# Fitting a nanobody to a basic helical surface

A protein surface rich in lysine and arginine poses a particular chemical problem. Its side chains end in positive charges that invite acidic partners, but they are long, flexible and comfortable in water, so a salt bridge may repay little of the cost of forming it. The target here, an HTH deoR-type domain-containing protein from the Parcubacteria group, presents such a surface to a 117-residue nanobody. All structures are predictions, and every effect on binding is computed from them, not measured.

Target sequence: MKANAAKQNRKQKKLEKILGLLNTKGKITNDEVEKLLHVSDATATRYLSALEKEGRIRQVGKTGAGVVYTKV

Starting nanobody: DVQLVESGGGVVQPGGSLRLSCVASGYTVSLLEMGWYRQAPGKEREKVAHIDDDGFTDYADSAKGRFTISRDESKNTVYLQMNSLRPEDTAAYYCRAYNDVSTRLYWGQGTLVTVSS

Predicted starting complex, target first:
């Protein structure tokens, strides 16, 4: 019942932490999200993809080590 | 505070299997970033497997295809199923939990895995 709402609220707070870091740094990488949130590489990618799908950030560069994300 | 207690380590032959358990207390495991790390003598502790609070998993290259992390909320326990074990898997295995609300990181005491003939 409240467990799903609590998990969604925690996920939203994690996404806002990513945006806060981005506002501070101007650009961020997947590795920086992993360190920030203590999550897996796959989860960091999933969160960045969610923010990109919402139109909040955009990917600069191709996939791989040169990829960064910036504000839209 | 969160306490983590690992068990299930032991001595096995190459090719064998072990299942490690990490029983958590003080917090619900499904709300934690949980992982297994290992440290061989003389080496740095390294990540082996991770399960996030959403239930998504990730593995070190050395573990992919052989190890499986899973979670049982009813027992407040996280597992590491280790198959096709090799001598280079010999290490102390540690459970780690991170609470993103309190920003606290917790470690268990470790359980020893020895793979030798």
């Amino acid at each position: 019942m409240k467990a799903n709402a609590a998990k969604q609220n925690r996920k939203q707070k994690k996404l806002e932490k990513i945006l806060g870091l981005l506002n501070t740094k101007g650009k961020i990488t997947n590795d920086e999200v992993e360190k920030l949130l203590h999550v897996s590489d796959a989860t960091a990618t999933r969160y960045l993809s969610a923010l990109e799908k919402e139109g909040r950030i955009r990917q600069v560069g191709k996939t791989g080590a040169g990829v960064v994300y910036t504000k839209v | 505070d969160v306490q983590l207690v690992e068990s299930g380590g032991g001595v096995v032959q190459p090719g064998g299997s072990l299942r490690l358990s990490c029983v958590a207390s003080g917090y619900t495991v499904s709300l934690l970033e949980m992982g297994w790390y290992r440290q061989a003598p003389g080496k740095e502790r390294e990540k082996v497997a991770h399960i996030d609070d959403d239930g998504f998993t990730d593995y070190a290259d050395s573990a992919k295809g052989r190890f499986t992390i899973s979670r049982d909320e009813s027992k407040n326990t996280v597992y590491l199923q280790m198959n096709s074990l090799r001598p280079e898997d010999t290490a102390a295995y540690y459970c780690r939990a991170y609470n993103d609300v309190s920003t606290r990181l917790y470690w268990g005491q470790g359980t020893l895995v020895t793979v030798s003939s």

Numbering runs sequentially along each chain, not by an antibody scheme, and mutations are always in the binder. On the target, R10, K14 and K17 line a helical stretch, H38, V39 and S40 form a loop, and T43 and R46 lie on the helix that follows. Each variant is built from and compared with the reference, the best design so far.

## CDR2 at the helix bearing R46

The first variant combines D52Q, F56Q and N99K. In CDR2, D52 hydrogen-bonds to target T43 and forms a salt bridge with R46, while F56 rests against that same arginine. N99, in CDR3, only grazes target R10. Computed binding goes down, and the nanobody has no reliable placement. Removing an acid and a ring beside R46 while adding a positive charge near R10 plausibly suits this basic surface poorly.

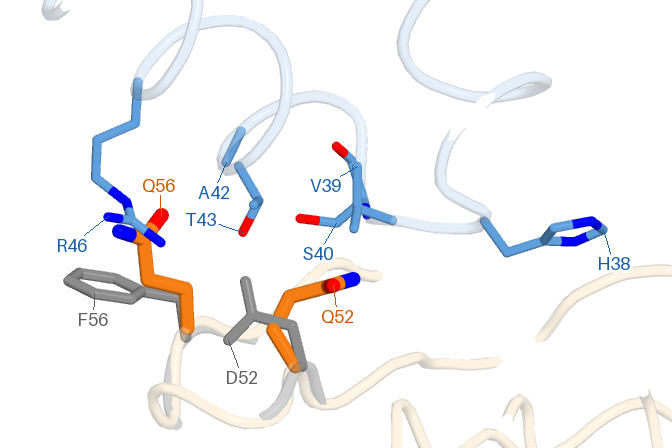
D52Q and F56Q laid onto the earlier pose near target S40, T43 and R46, with old side chains gray, new ones orange and target residues blue. Throughout, dashed lines are the polar contacts of just the one model drawn; the discussion ignores those that don't recur across predictions.

D52E lengthens the acid that meets target T43 and R46, and Y98D replaces a CDR3 ring lying against target H38. Again computed binding goes down, with no dependable pose. The variant is more acidic, so complementary charge alone seems insufficient. The reach of residue 52, the ring at 98, or both may matter.

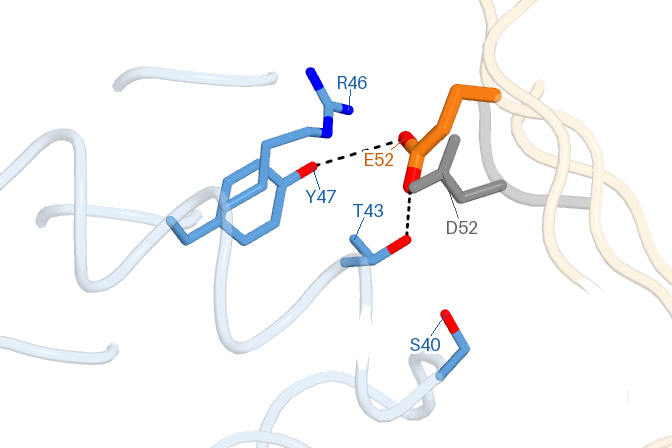
D52E beside target S40, T43, R46 and Y47.

## CDR3 along the basic helix, and the adjoining loop

F56Y adds a hydroxyl to the ring on target R46. It comes with D100G, which removes a salt bridge to target R10, packing on K14 and a backbone hydrogen bond to K17. Computed binding goes up, and both mutations enter the reference. Y56 still lies on R46, while G100 only brushes the target. Neighbouring V101 now packs against target K13 and takes over the backbone bond to K17. Glycine may let the loop settle better, though its effect cannot be separated from the tyrosine's.

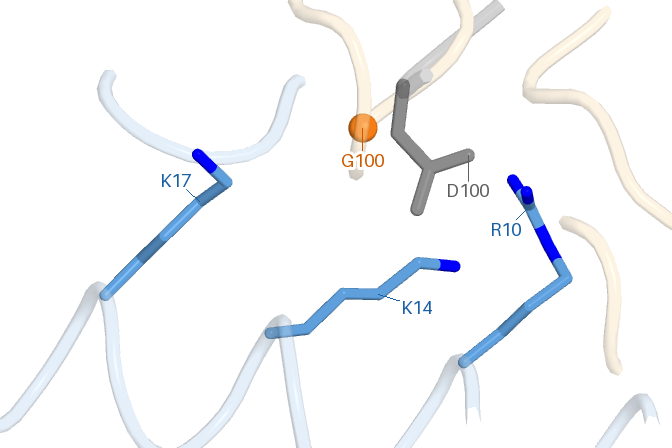
D100G among target R10, K14 and K17.

Next come V101W and T103E. V101 sits against target R10 and K13 and bonds through its backbone to K17, which T103 hardly reaches. The pair sends computed binding down. W101 keeps the packing but moves its backbone bond to K13, and E103 forms a salt bridge with K17. These reasonable-looking contacts do not explain the drop.

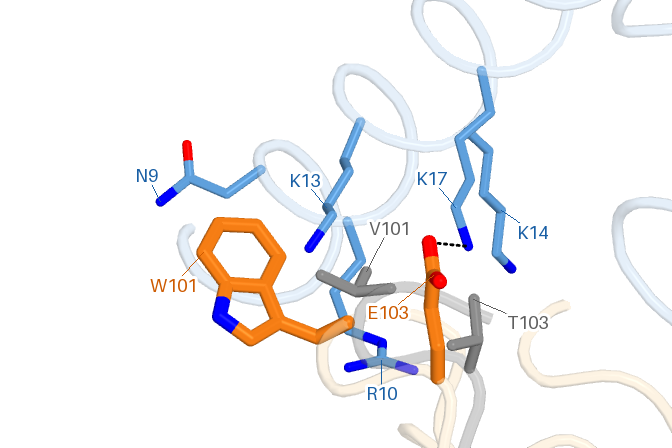
V101W and T103E along target R10, K13, K14 and K17.

S30E changes a CDR1 serine that skims target K7, and H50T replaces a CDR2 histidine hydrogen-bonded to the backbone of target H38. Computed binding goes down sharply. With no trustworthy pose, it is unclear whether the larger, charged residue at 30 or the shorter one at 50 is responsible.

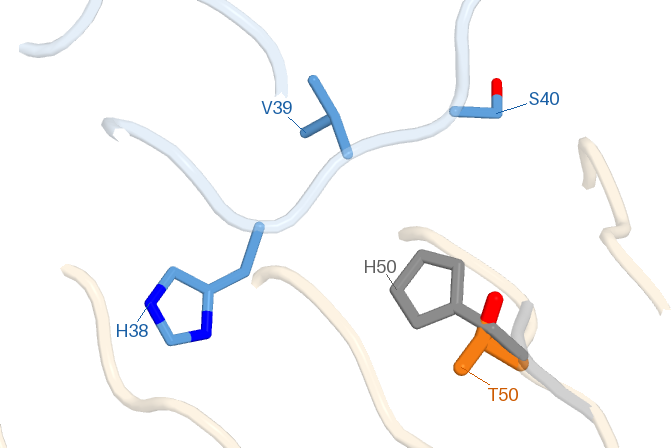
H50T laid onto the earlier pose beside target H38, V39 and S40.

## CDR1 at R10, and CDR2 across the site

L31Y, D54Y and T103E are tried together. L31 lies against target K7 and R10, with a backbone bond to R10. D54 is salt-bridged to target R46, and T103 is at the fringe of K17. Here computed binding goes up, and all three carry forward.

Y31 retains the R10 contacts, Y54 spreads over target T43, R46 and Y47, and E103 both packs and pairs with K17. Binder D52 also gains hydrogen bonds to target S40, and framework R71 no longer sits near the like charge of target K7. Broader packing and less repulsion probably contribute.

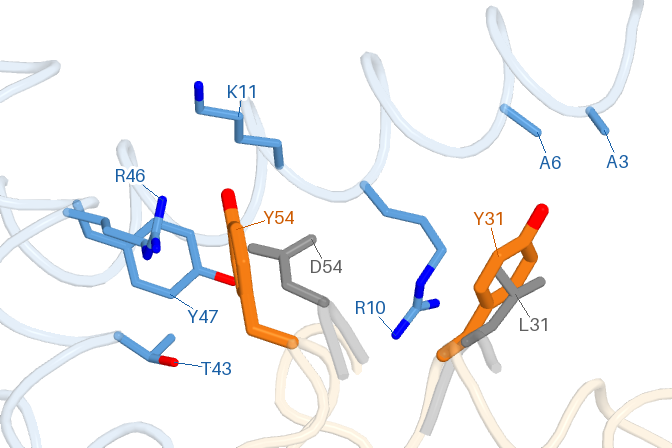
L31Y and D54Y with target R10, T43, R46 and Y47.

Y27F removes the hydroxyl from a CDR1 tyrosine that hydrogen-bonds to and leans on target R10. Y31V shrinks the other ring against that arginine. The result is a steep move down in computed binding, without a settled pose. Weakening both contacts at once may leave R10 poorly held.

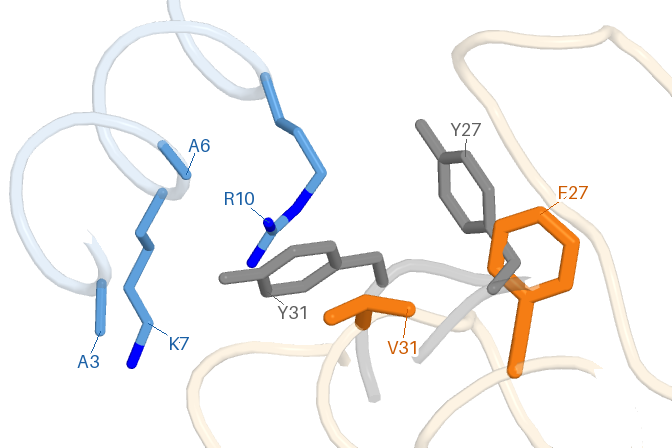
Y31V and Y27F near target A3, A6, K7 and R10.

The next variant carries V29I, Y54E and V101W. V29 has no lasting target contact, Y54 covers target T43, R46 and Y47, and V101 lies along target R10, K13 and K14 with its backbone bond to K17. Computed binding goes far down. The pose shifts: E54 pairs with R46, W101 packs only on K13, and I29 still makes no steady contact. Binder D52 and D53 gain salt bridges, but Y27 loses its hold on R10 and Y31 its backbone bond there. The rearrangement may cost more than the new ion pairs return.

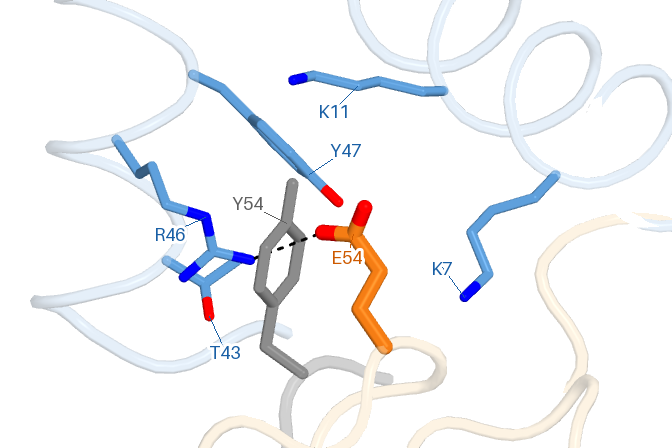
Y54E near target K11, T43, R46 and Y47.

## Around H38, K14 and R10

E33Q neutralizes a CDR1 acid that pairs with target K14 and touches H38. Y98A removes a ring that packs on target L37 and H38 and hydrogen-bonds to the L36 backbone. N99T alters a hydrogen-bond partner of target R10. Together they take computed binding down. Q33 and A98 still touch H38, but the K14 salt bridge and the contacts with L36 and L37 disappear, and T99 merely grazes K14. Binder Y27 and Y31 also lose their bonds to R10, so the cost is probably spread across several positions.

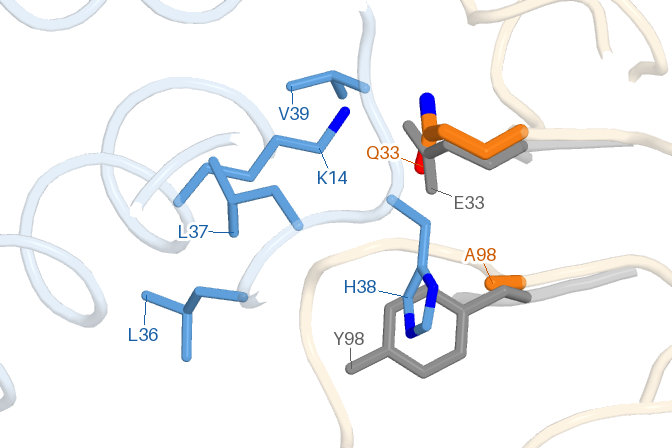
E33Q and Y98A beside target K14, L36, L37 and H38.

Y27E puts an acid in place of the ring bonded to target R10. G100Q adds a side chain where glycine lightly touches target R10, K14, K17 and L37. Computed binding goes down by a wide margin. E27 finds no steady partner. Q100 packs on K14 and L37 and hydrogen-bonds to K17 and the L37 backbone, yet binder Y31 loses its bond to R10 and D52 a bond to target S40. Filling the space at 100 may disturb the fit elsewhere.

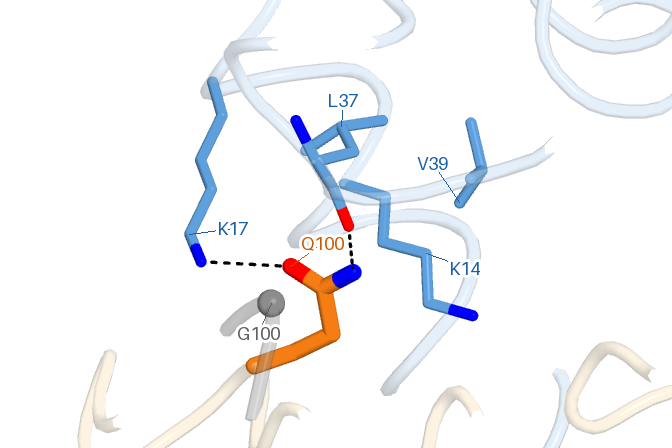
G100Q among target K14, K17, L37 and V39.

Y27Q, R96K and N99D each change a hydrogen-bonding residue: Y27 and N99 bond to target R10, and R96 in CDR3 to target H38. Computed binding goes up, making this the reference. Q27 and K96 barely reach their former partners, while D99 forms a salt bridge with R10. Aspartate adds charge with almost no change in shape, which makes it a likely contributor. The ring at 27 appears dispensable in this setting.

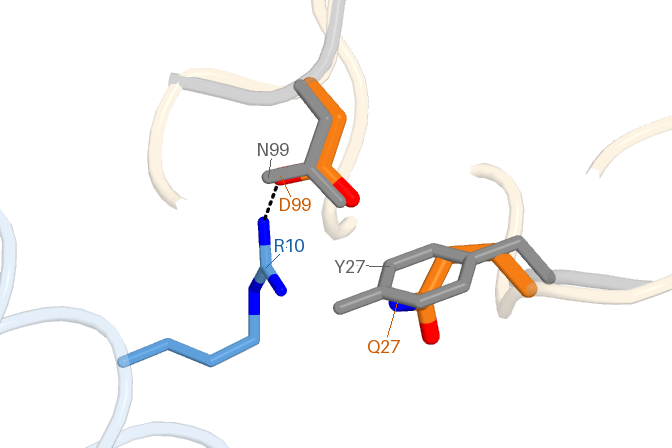
Y27Q and N99D around target R10.

Another variant joins Y31D, G100Y and E103D. Y31 packs on target K7 and R10 and bonds to A3 and R10, G100 sits lightly by the basic helix, and E103 pairs with target K17. Down goes computed binding, and steeply, leaving no credible pose. Lost ring packing at 31, crowding at 100 and a shorter reach at 103 are all possible causes.

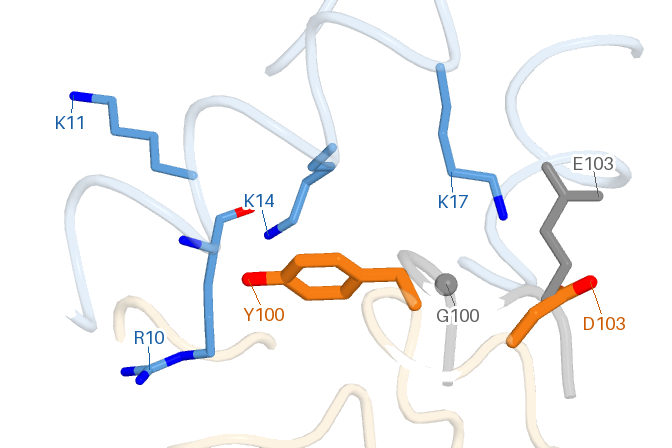
G100Y and E103D near target R10, K11, K14 and K17.

## From the S40 loop to Y47

D52S, Y54D and Y98W alter the middle of the interface. D52 touches target V39 and bonds to S40 and T43, Y54 covers target T43, R46 and Y47, and Y98 meets target L36, L37 and H38. Computed binding goes down. S52 keeps only the T43 bond, D54 scarcely reaches R46, and W98 stays on H38 but bonds to the L37 backbone instead of L36. Framework R71 is back near target K7. The shorter CDR2 side chains probably leave too much of the site unengaged.

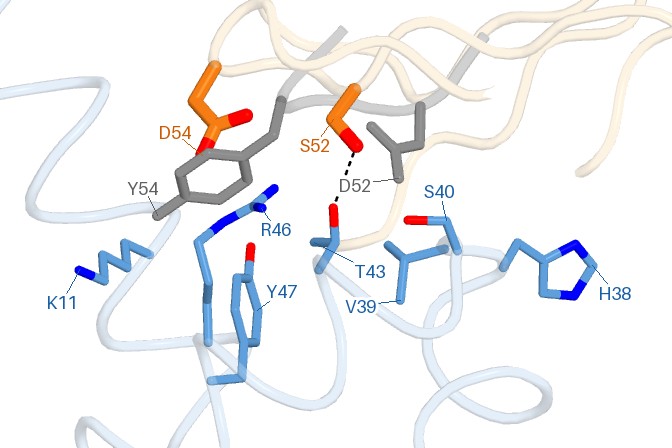
D52S and Y54D beside target S40, T43, R46 and Y47.

E33A removes the acid that pairs with target K14 and packs on H38 and V39. Y54E replaces the ring over target T43, R46 and Y47. With these two, computed binding goes up, and both are kept. A33 still touches H38. E54 takes up a salt bridge with K14, packs on T43 and Y47, and hydrogen-bonds to Y47. In the earlier Y54E variant, which kept E33 and had other mutations, it paired with R46 instead. Removing E33 may free K14 for the new acid.

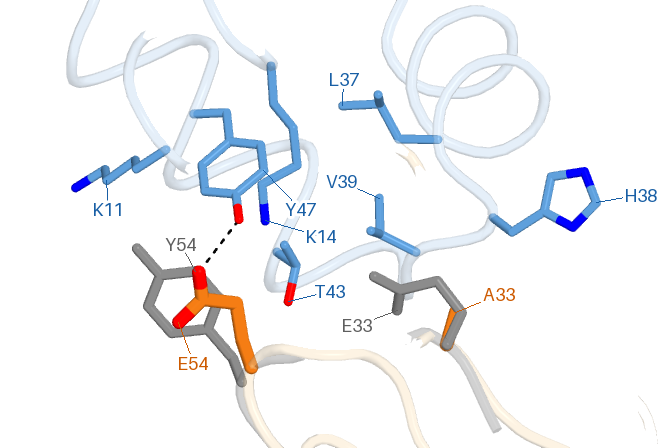
Y54E and E33A with target K14, H38, T43 and Y47.

D53W replaces another salt-bridge partner of target K14, while Y56Q removes a ring that packs on target A42 and R46 and hydrogen-bonds to R46. Computed binding goes a long way down, and the pose becomes uncertain. Bulk in place of charge at 53 could be responsible, as could the missing ring, since both variants with Q56 lack a reliable placement.

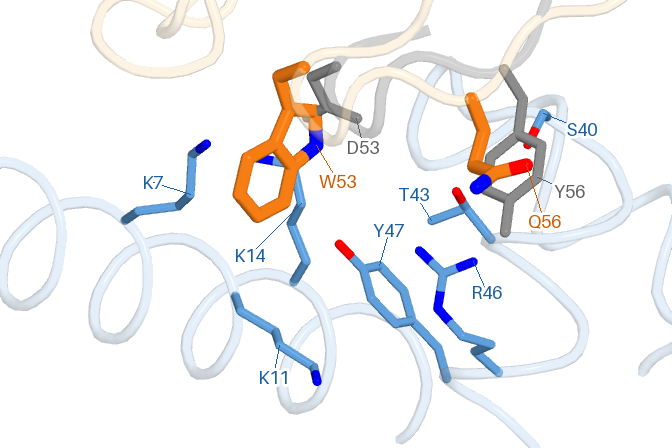
D53W and Y56Q near target K14, T43, R46 and Y47.

D52F and D99T remove the acid bonded to target S40 and T43 and the acid paired with target R10. A large step down in computed binding follows, with no convincing pose. Phenylalanine cannot reproduce those side-chain hydrogen bonds and threonine has no charge, so two separate anchors are probably weakened.

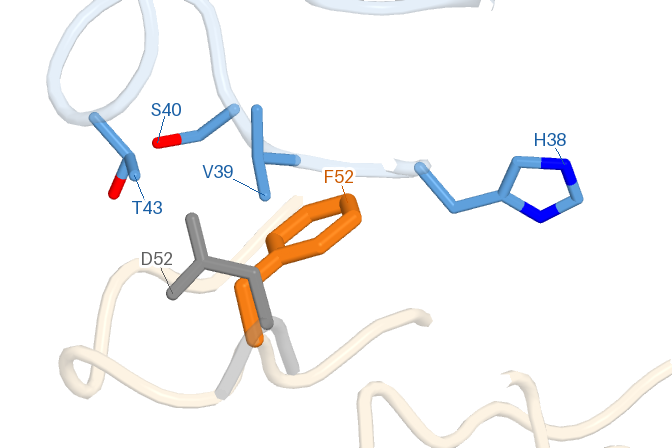
D52F laid onto the earlier pose beside target V39, S40 and T43.

H50T and V101W now appear together. H50 only brushes target H38 in this reference, and V101 packs on target R10 and K13 with its backbone bond to K17. Computed binding holds about level, and the reference stays. T50 has no steady contact. W101 adds target N9 and moves its backbone bond to K13. Binder E103 gains a salt bridge with K13, but Y98 loses target L36 and L37, so gains and losses may cancel. Neither mutation is necessarily harmful, despite the earlier variants containing them.

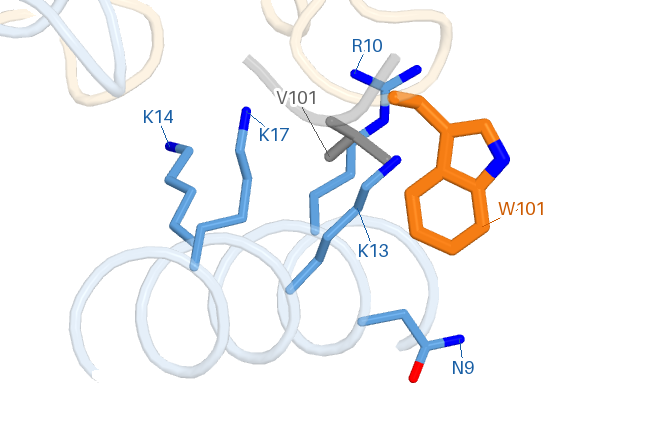
V101W along target N9, R10, K13, K14 and K17.

D52S, D53Q and E54H strip a run of acids from CDR2. D52 bonds to target S40 and T43, D53 and E54 both pair with target K14, and E54 also bonds to Y47. Computed binding goes down heavily, and no clear pose emerges. Losing the charge facing K14 along with the carboxylate at S40 is the likely reason.

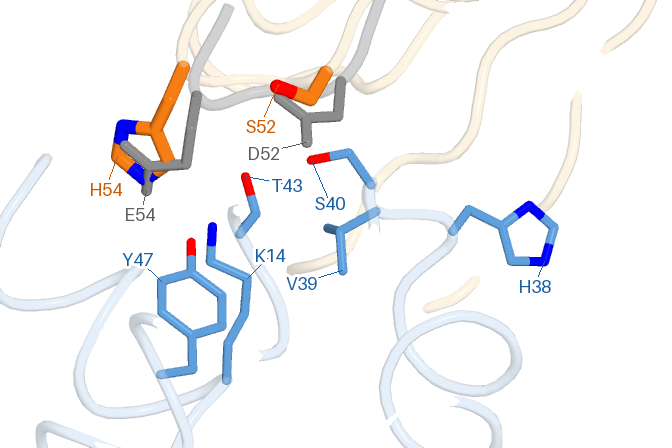
E54H and D52S laid onto the earlier pose near target K14, S40, T43 and Y47.

## What the target asks of a binder

The best design is the reference established by E33A and Y54E. Relative to the start it carries Y27Q, L31Y, E33A, D54E, F56Y, R96K, N99D, D100G and T103E. Its computed binding is far better, and its interface is predicted with confidence.

Final nanobody: DVQLVESGGGVVQPGGSLRLSCVASGQTVSYLAMGWYRQAPGKEREKVAHIDDEGYTDYADSAKGRFTISRDESKNTVYLQMNSLRPEDTAAYYCKAYDGVSERLYWGQGTLVTVSS

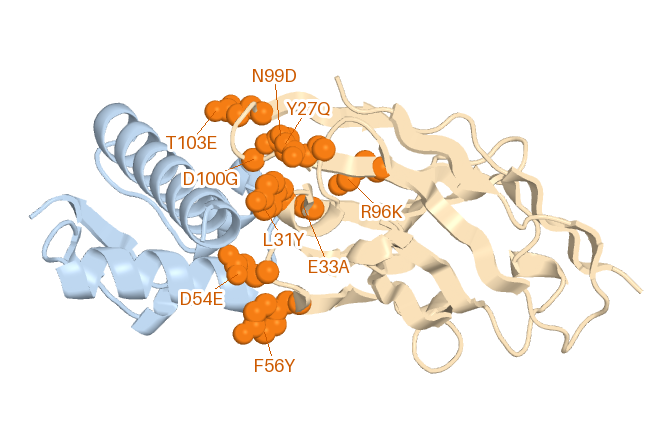
The final complex, with the target pale blue, the binder pale orange and side chains that differ from the start as orange spheres.

The predictions favor acids placed to reach particular charges: binder D99 at target R10, D53 and E54 at K14, and E103 at K17. They also favor a short carboxylate at binder 52, hydrogen-bonded to target S40 and T43. Every variant that replaces it fares worse, even with glutamate.

Around these polar contacts, the predictions favor tyrosines that cover side-chain stems and supply hydrogen bonds: binder Y31 on target K7 and R10, Y56 on A42 and R46, and Y98 on L36 to H38. Glycine suits binder position 100, next to a valine that lies on target R10 and K13 and bonds through its backbone to K17. Alanine suffices at 33 when E54 meets K14.

Changes to avoid, by these predictions, are stripping the CDR2 acids, trading those tyrosines for smaller residues, filling position 100 and adding acids without regard to fit. Because the mutations come in groups, these preferences are inferences from combinations, and a residue's value can depend on its neighbours.